# A nanobody against a Phenylobacterium MmcQ/YjbR family protein

The starting design is a nanobody that sits across two helical stretches of its target, an MmcQ/YjbR family DNA-binding protein from Phenylobacterium. All structures and effects described here come from computation, not from experiment.

Target: MTSDEFRALVLSFPDVEEGFNMASVVFKANGKVVARLLSQTEAMLAGMTYDERELLLESRPEVFRITPHYKDYRGVIARLAPLDSDTCRLLLERRWREAAPKSLVKAFDAAKERDRGSPA

Starting nanobody: QVQLQESGGGLVQAGGSLRLSCAASGRTSDVEAYGWFRQAPGKEREFVAAVNWNGSSTYNADSVKGRFTISRDNAKNTVSLQMNSLKPEDTAVYYCAALRLDYRRYPLDLYWGQGTQVTVSS

Backbone model:
């Protein structure tokens, strides 16, 4: 996916705010980091345990990597070009659900249930 | 969801070998990677090795590099850890783990086996 597609996808989740700090674009929900756009080619996806990251890195080593700078953060670096939008959406949604207020997550789930009943 | 059952643990002398096996069952079609972790008494759980879903890519922690080999048998739905040149420091409970991506619900689930004891005597 492109960096513009990534940005649009992150901002599609309710109450996600775009900002800039630590020399990168940051996306937050409820004051918590959901993701960073590190460059035109790479993003940081937050919200995983170190054990999950170890297996995720091996699942798709052409997509996922880590650096010494981010080793102690609960997140992973993704190369945007080989990253598919479905995988990206799933990882972003998981972190957004963890970060967002419970009432907002409930509203999101109610809307999603109505949409699952729609003809595709 | 995903059930994991380890086997092959036991007592072995230093320099010896063991082969651990992990049988996976349940909703395994969405599993993206399998791994082995270990925990010695009084220590934090430690990553040992990982393999991707089809067995084409593997990674070992530095502490076991060159001695342990993780492998996957897709037909039998098993993950194995061949442990050679065992040291007393390798004494731990070994856990199989599976990372599942569910594109229709939550994206990331980590499942654990019950563990198997490996004891390496000097």
């Amino acid at each position: 996916m492109t960096s513009d597609e990534f940005r649009a996808l992150v901002l599609s989740f309710p109450d996600v705010e775009e900002g800039f700090n630590m020399a990168s674009v940051v996306f937050k929900a409820n004051g918590k980091v959901v993701a960073r756009l590190l460059s035109q080619t790479e993003a940081m996806l937050a919200g995983m345990t170190y054990d999950e990251r170890e297996l995720l890195l091996e699942s798709r080593p052409e997509v996922f990597r880590i650096t010494p700078h981010y080793k102690d953060y609960r997140g992973v670096i993704a190369r945007l070009a080989p990253l598919d939008s479905d995988t990206c959406r799933l990882l972003l949604e998981r972190r957004w659900r963890e970060a967002a207020p419970k009432s907002l997550v409930k509203a999101f789930d109610a809307a999603k249930e109505r949409d699952r009943g729609s003809p595709a | 969801q995903v059930q994991l059952q380890e086997s092959g643990g036991g007592l072995v002398q230093a320099g010896g070998s063991l082969r651990l096996s992990c049988a996976a069952s349940g909703r395994t079609s969405d599993v993206e990677a399998y791994g082995w972790f270990r925990q010695a008494p009084g220590k934090e759980r430690e990553f040992v090795a990982a393999v991707n879903w089809n067995g084409s890519s593997t990674y070992n922690a530095d502490s076991v590099k060159g001695r342990f080999t993780i492998s996957r048998d897709n037909a039998k739905n098993t993950v194995s850890l061949q442990m050679n040149s065992l040291k007393p420091e390798d004494t731990a409970v070994y856990y199989c783990a599976a990372l599942r991506l569910d594109y229709r619900r939550y994206p990331l689930d980590l499942y654990w086996g019950q563990g198997t004891q490996v004891t390496v005597s000097s």

Numbering runs sequentially along each chain, without an antibody scheme, and residues belong to the nanobody unless marked as the target's.

On the first helix, A33, F37 and L99 gather around target L55. Framework R45 forms a salt bridge with target D51, while S57 and T58 in the CDR2 loop hydrogen-bond to target E58. Just beyond, E32 in CDR1 pairs with target R60. CDR3 extends to the second helix, covering target L90, L91 and R94. Each mutant is built on and compared with the incumbent, the best design so far.

## CDR2 and target E58

S57K is predicted to destabilize the complex severely. The serine hydrogen-bonds to target E58, and with lysine no reliable binding geometry emerges. A positive charge might seem suited to a glutamate, but the long side chain probably cannot fit where the short hydroxyl does.

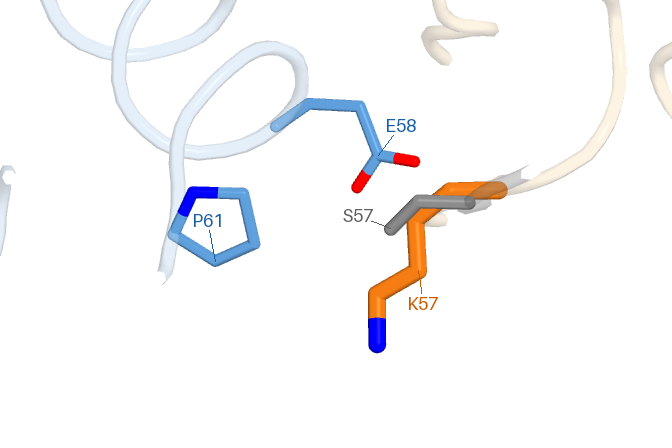
S57K beside target E58 and P61, with the old side chain gray, the new one orange and target residues blue. These views use one predicted model apiece and draw its polar contacts as dashes; only those that persist from model to model count as bonds in the text.

With Y59T, the modelled interface improves. The tyrosine only grazes target E54 and E58, whereas threonine hydrogen-bonds to target E58, apparently holding its hydroxyl at a better distance from the carboxylate. This mutant becomes the incumbent.

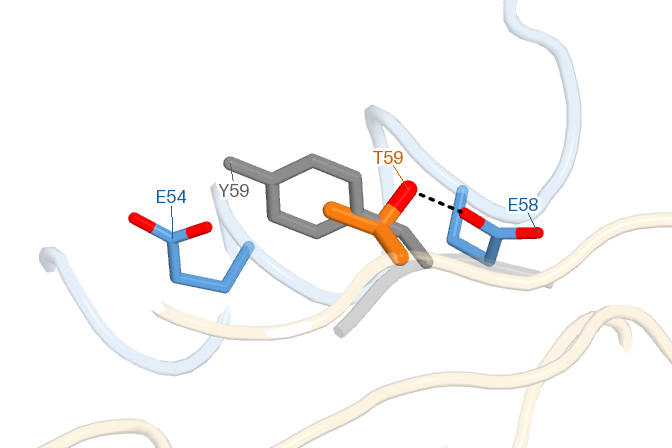
Y59T with target E54 and E58.

## The base of CDR3 and the surrounding loops

A97I underperforms badly in silico. The alanine, at the base of CDR3, lightly touches target L55, and the mutant cannot be placed on the target with confidence. A branched side chain may crowd the residues already gathered around that leucine.

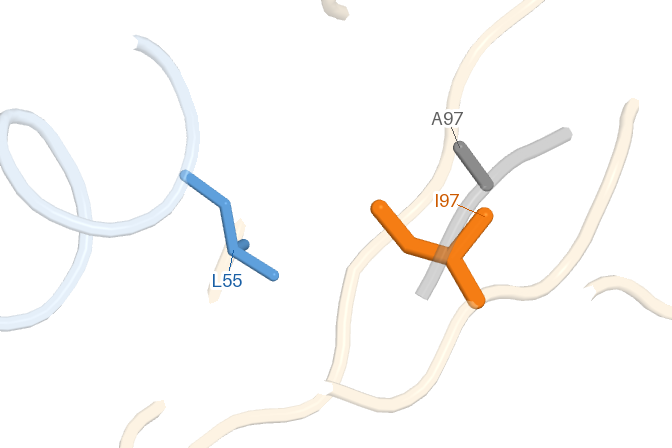
A97I with target L55.

For N52R/A97I/L101W, the modelled interface deteriorates sharply. In the incumbent, N52 rests against target E58, while A97 and L101 brush target L55 and R60 respectively. The mutant has no dependable pose. Since A97I does this alone, we learn little about the other two substitutions.

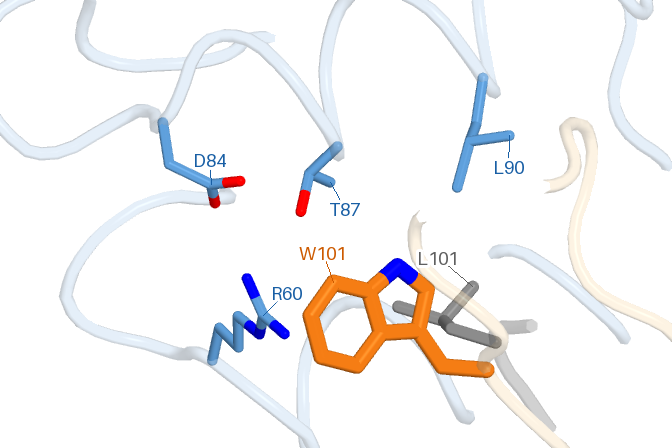
L101W, overlaid on the incumbent's pose, with target R60, D84, T87 and L90.

S29F leaves predicted stability about the same. Neither side chain at this CDR1 position keeps a contact with the target, so the ring presumably has nothing to cover. Elsewhere L110 gains packing against target L55, to no evident benefit, and the incumbent stays.

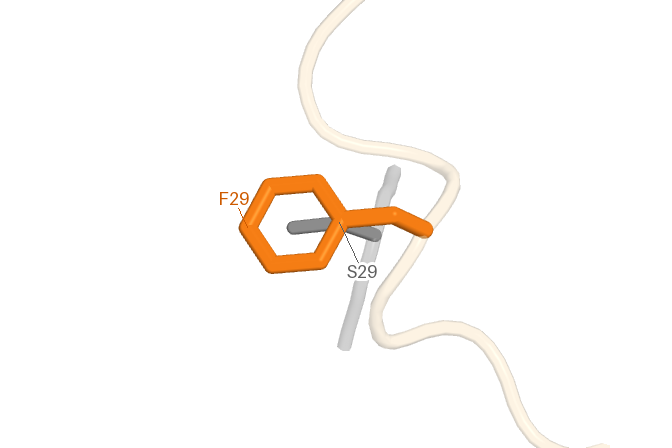
S29F, with no target residue near enough to draw.

N52H/A97F is predicted to destabilize the complex greatly. Rings replace the asparagine lying against target E58 and the alanine near target L55, and no convincing arrangement remains. Crowding at position 97 would again explain this, although the histidine may contribute.

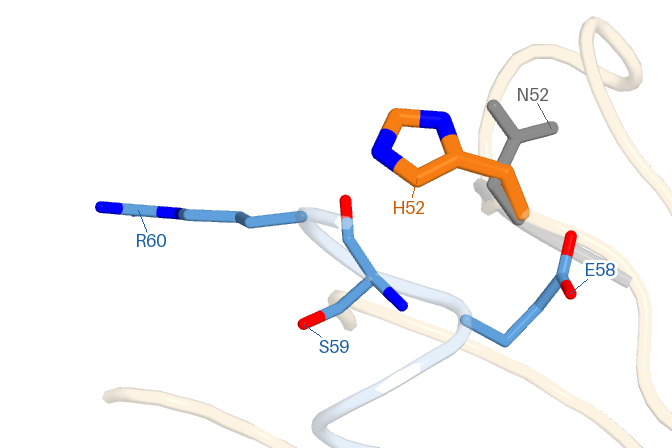
N52H, overlaid on the incumbent's pose, with target E58, S59 and R60.

E32Q/A97M/Y106L underperforms by a wide margin in silico. It removes the charge that pairs with target R60, enlarges the residue near target L55, and replaces a tyrosine that skims target E93 and R97. Its placement is uncertain. The causes cannot be separated, but isoleucine, phenylalanine and methionine at position 97 all accompany large losses.

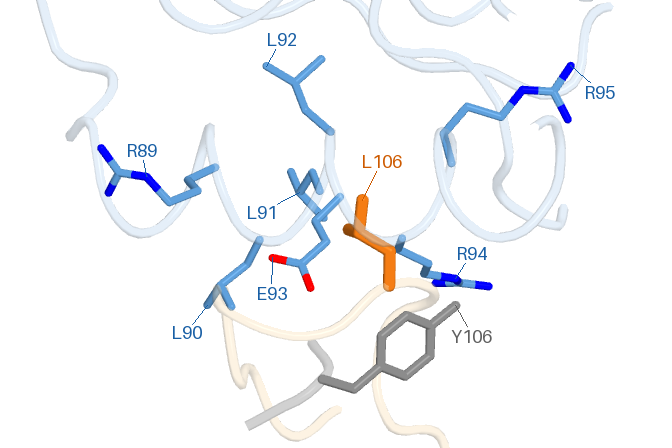
Y106L, overlaid on the incumbent's pose, with target residues R89 through R95.

## CDR3 on the second helix, CDR1 near target R60

With R105Q/P107K, the modelled interface improves greatly. Position 105 loses its faint contact with target L90, and position 107 trades packing against target R94 for a light touch on target L90. These contacts do not explain the gain. Removing proline might let CDR3 settle differently, but neither substitution is tested alone. Both are carried forward.

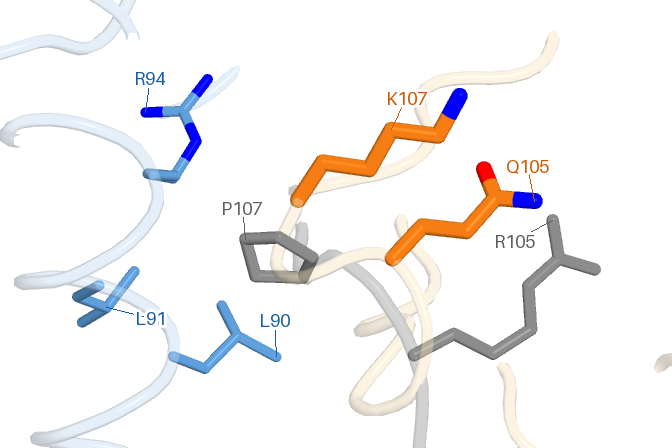
R105Q and P107K with target L90, L91 and R94.

E32N/T59Y/K107R roughly matches the incumbent in silico and is not kept. N32 gives up the salt bridge to target R60 and just reaches target S59. Tyrosine at 59 forfeits threonine's hydrogen bonding to target E58, N52 loses its packing there, and R107 grazes target L90 and R94. The contacts leave unclear why these losses cost so little.

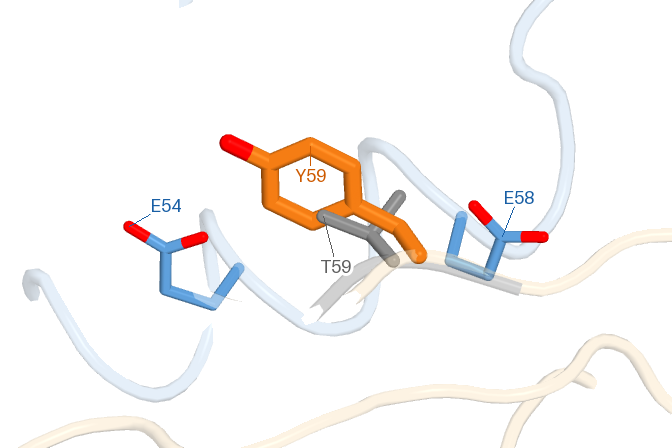
T59Y with target E54 and E58.

E32R/A33L is predicted to destabilize the complex strongly. The incumbent's E32 pairs with target R60 and its A33 nestles against target L55 and S59, while the mutant finds no reliable pose. Repulsion between arginines and crowding by leucine are both plausible causes.

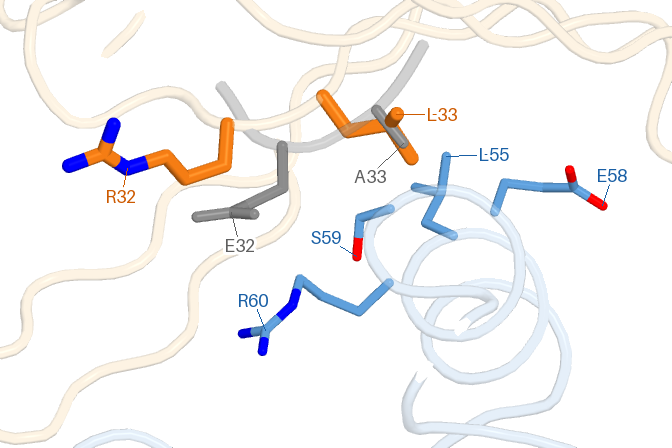
E32R and A33L with target L55, E58, S59 and R60.

## Packing across both helices

Under S57A/L101G/L108F, the modelled interface deteriorates markedly. Alanine loses serine's hydrogen bond to target E58, and glycine removes the packing that L101 now makes against target L90. At 108, leucine lies against target E52 and R94, whereas phenylalanine meets target L90, L91 and R94. The ring's new hydrophobic contacts do not rescue the combination, though no single substitution can be blamed.

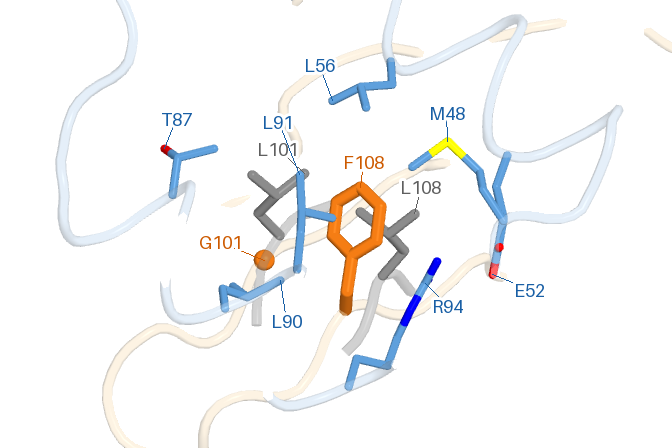
L108F and L101G with target residues including E52, L90, L91 and R94.

A50G/L99I makes little difference to predicted stability. Glycine loosens the contact with target E58, while isoleucine keeps target L55 and L56 and adds target E52. Nearby, A33 shifts from target L55 to target E58, and N52 loses its packing. Gains and losses may cancel, and the incumbent stands.

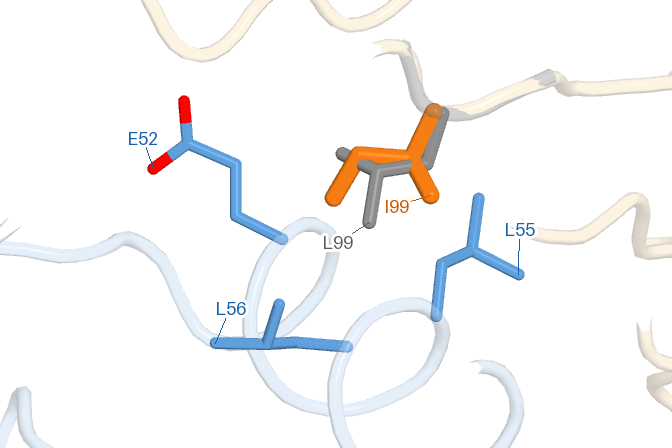
L99I with target E52, L55 and L56.

## CDR1 and the rim of the interface

Y34N performs on a par with the incumbent in silico and is set aside. Tyrosine and asparagine alike make only marginal contact with target L55, suggesting that the ring contributes little to the interface.

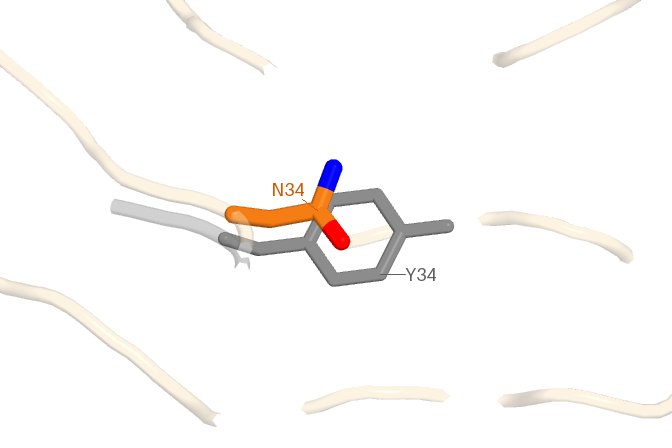
Y34N, with no target residue near enough to draw.

E32N/Q105R/K107R outperforms the incumbent in silico and replaces it. N32 exchanges the salt bridge with target R60 for a slight touch on target S59. Position 105 still has no lasting contact, and position 107 still brushes target L90, so the contacts offer no clear reason for the gain. The neutral E32N/T59Y/K107R mutant differs from this one only at 59 and 105. Keeping threonine's hydrogen bond is a plausible advantage, but R105 may also matter.

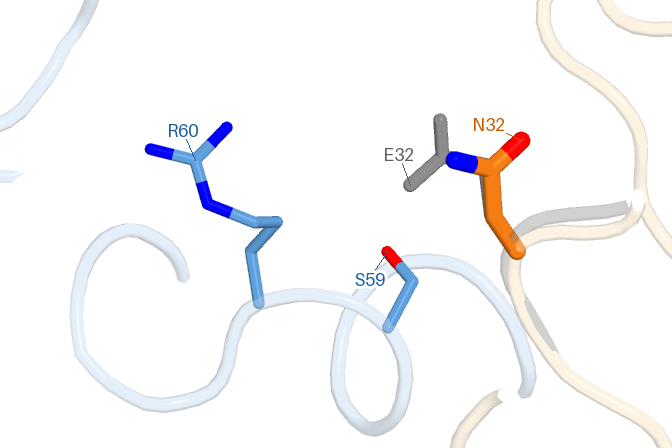
E32N with target S59 and R60.

## The face over the first helix

A50Q is predicted to destabilize the complex severely. The alanine's methyl group lies against target E58, and with glutamine no trustworthy pose is found. Glycine is tolerated here alongside L99I, so the position appears to have room only for a small residue.

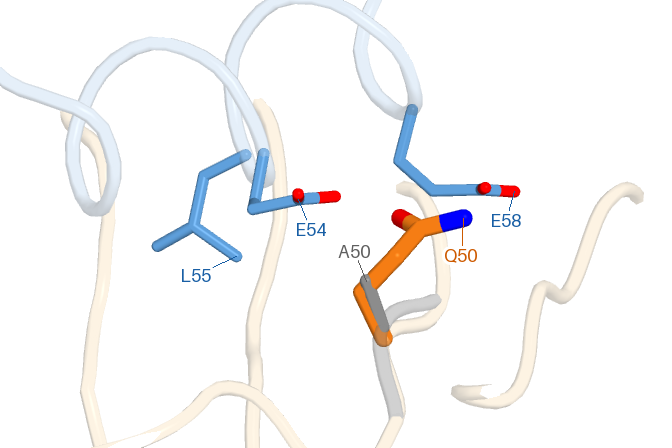
A50Q, overlaid on the incumbent's pose, with target E54, L55 and E58.

With S57G/L99F/L101S, the modelled interface deteriorates drastically. The substitutions remove the hydroxyl that bonds to target E58, enlarge the residue on target L55 and L56, and replace the leucine on target L90 with a small polar residue. Any of these could explain why the nanobody no longer adopts a well-defined position.

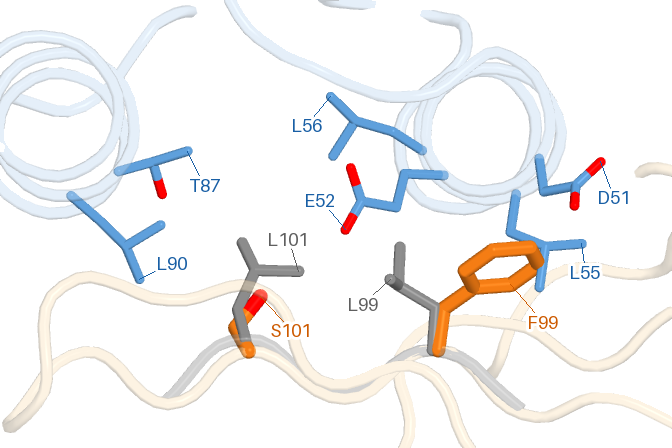
L99F and L101S, overlaid on the incumbent's pose, with target residues including L55, L56, T87 and L90.

## The returning arm of CDR3

R105P has essentially no predicted effect and is not adopted. Neither residue holds a contact with the target, though the loop adjusts. L101 gains packing against target L56, Y106 gains a hydrogen bond to target D86 but loses packing against target E93, and L108 loses its packing against target L91. These shifts seem to balance.

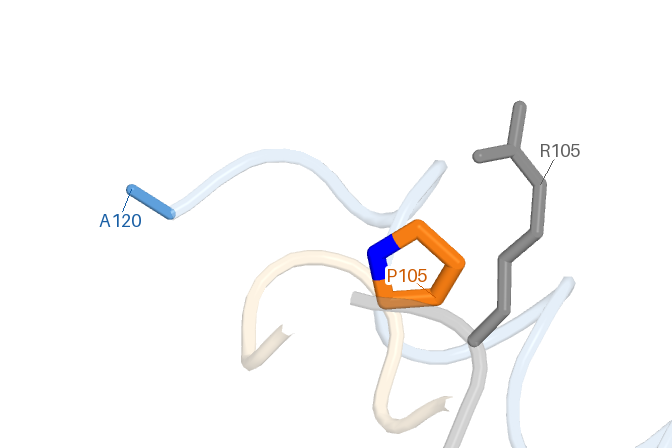
R105P with target A120.

L110Y underperforms heavily in silico. Leucine rests against target D51, whereas tyrosine lies against target E52 and L55 and hydrogen-bonds to the backbone of target E52. Added contacts need not mean a better fit: the ring may disturb the packing around target D51, where F37, R45 and W112 also converge.

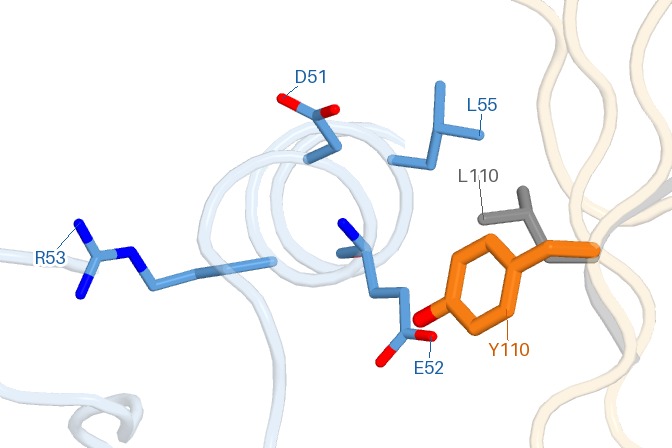
L110Y with target D51, E52, R53 and L55.

## The whole interface

The best design is the incumbent established by E32N/Q105R/K107R, and it far outperforms the starting nanobody in silico. Because position 105 returns to arginine, its net substitutions are E32N/Y59T/P107R. Its interface is predicted with confidence, although real binding is untested.

Final nanobody: QVQLQESGGGLVQAGGSLRLSCAASGRTSDVNAYGWFRQAPGKEREFVAAVNWNGSSTTNADSVKGRFTISRDNAKNTVSLQMNSLKPEDTAVYYCAALRLDYRRYRLDLYWGQGTQVTVSS

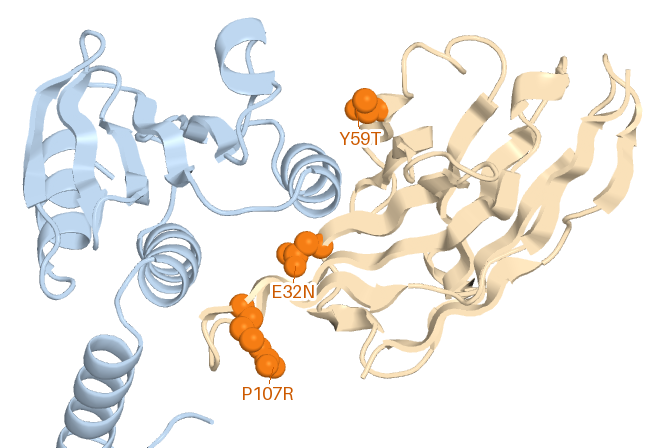
The final complex, with the target pale blue, the nanobody pale orange and the side chains that differ from the start as orange spheres.

On the first helix, the predictions favor short hydroxyl side chains at 57 and 59, which join a backbone hydrogen bond from T58 in holding target E58. They favor small residues at 50 and 97, and probably at 33, with leucine or isoleucine at 99 over target L55 and L56. Leucine is preferred to tyrosine at 110, beside the framework residues around target D51, which are never varied.

On the second helix, the favored design covers target L90 with the aliphatic and aromatic side chains of L101, Y103, Y106 and L108, and Y103 hydrogen-bonds to target T87. The best-performing models carry lysine or arginine instead of proline at 107, though that change is never isolated. Positions 29, 34 and 105 tolerate the substitutions tried, and the salt bridge to target R60 appears dispensable. Above all, the predictions argue against adding bulk near target L55 and E58, and against removing the S57 hydroxyl and the L101 side chain together.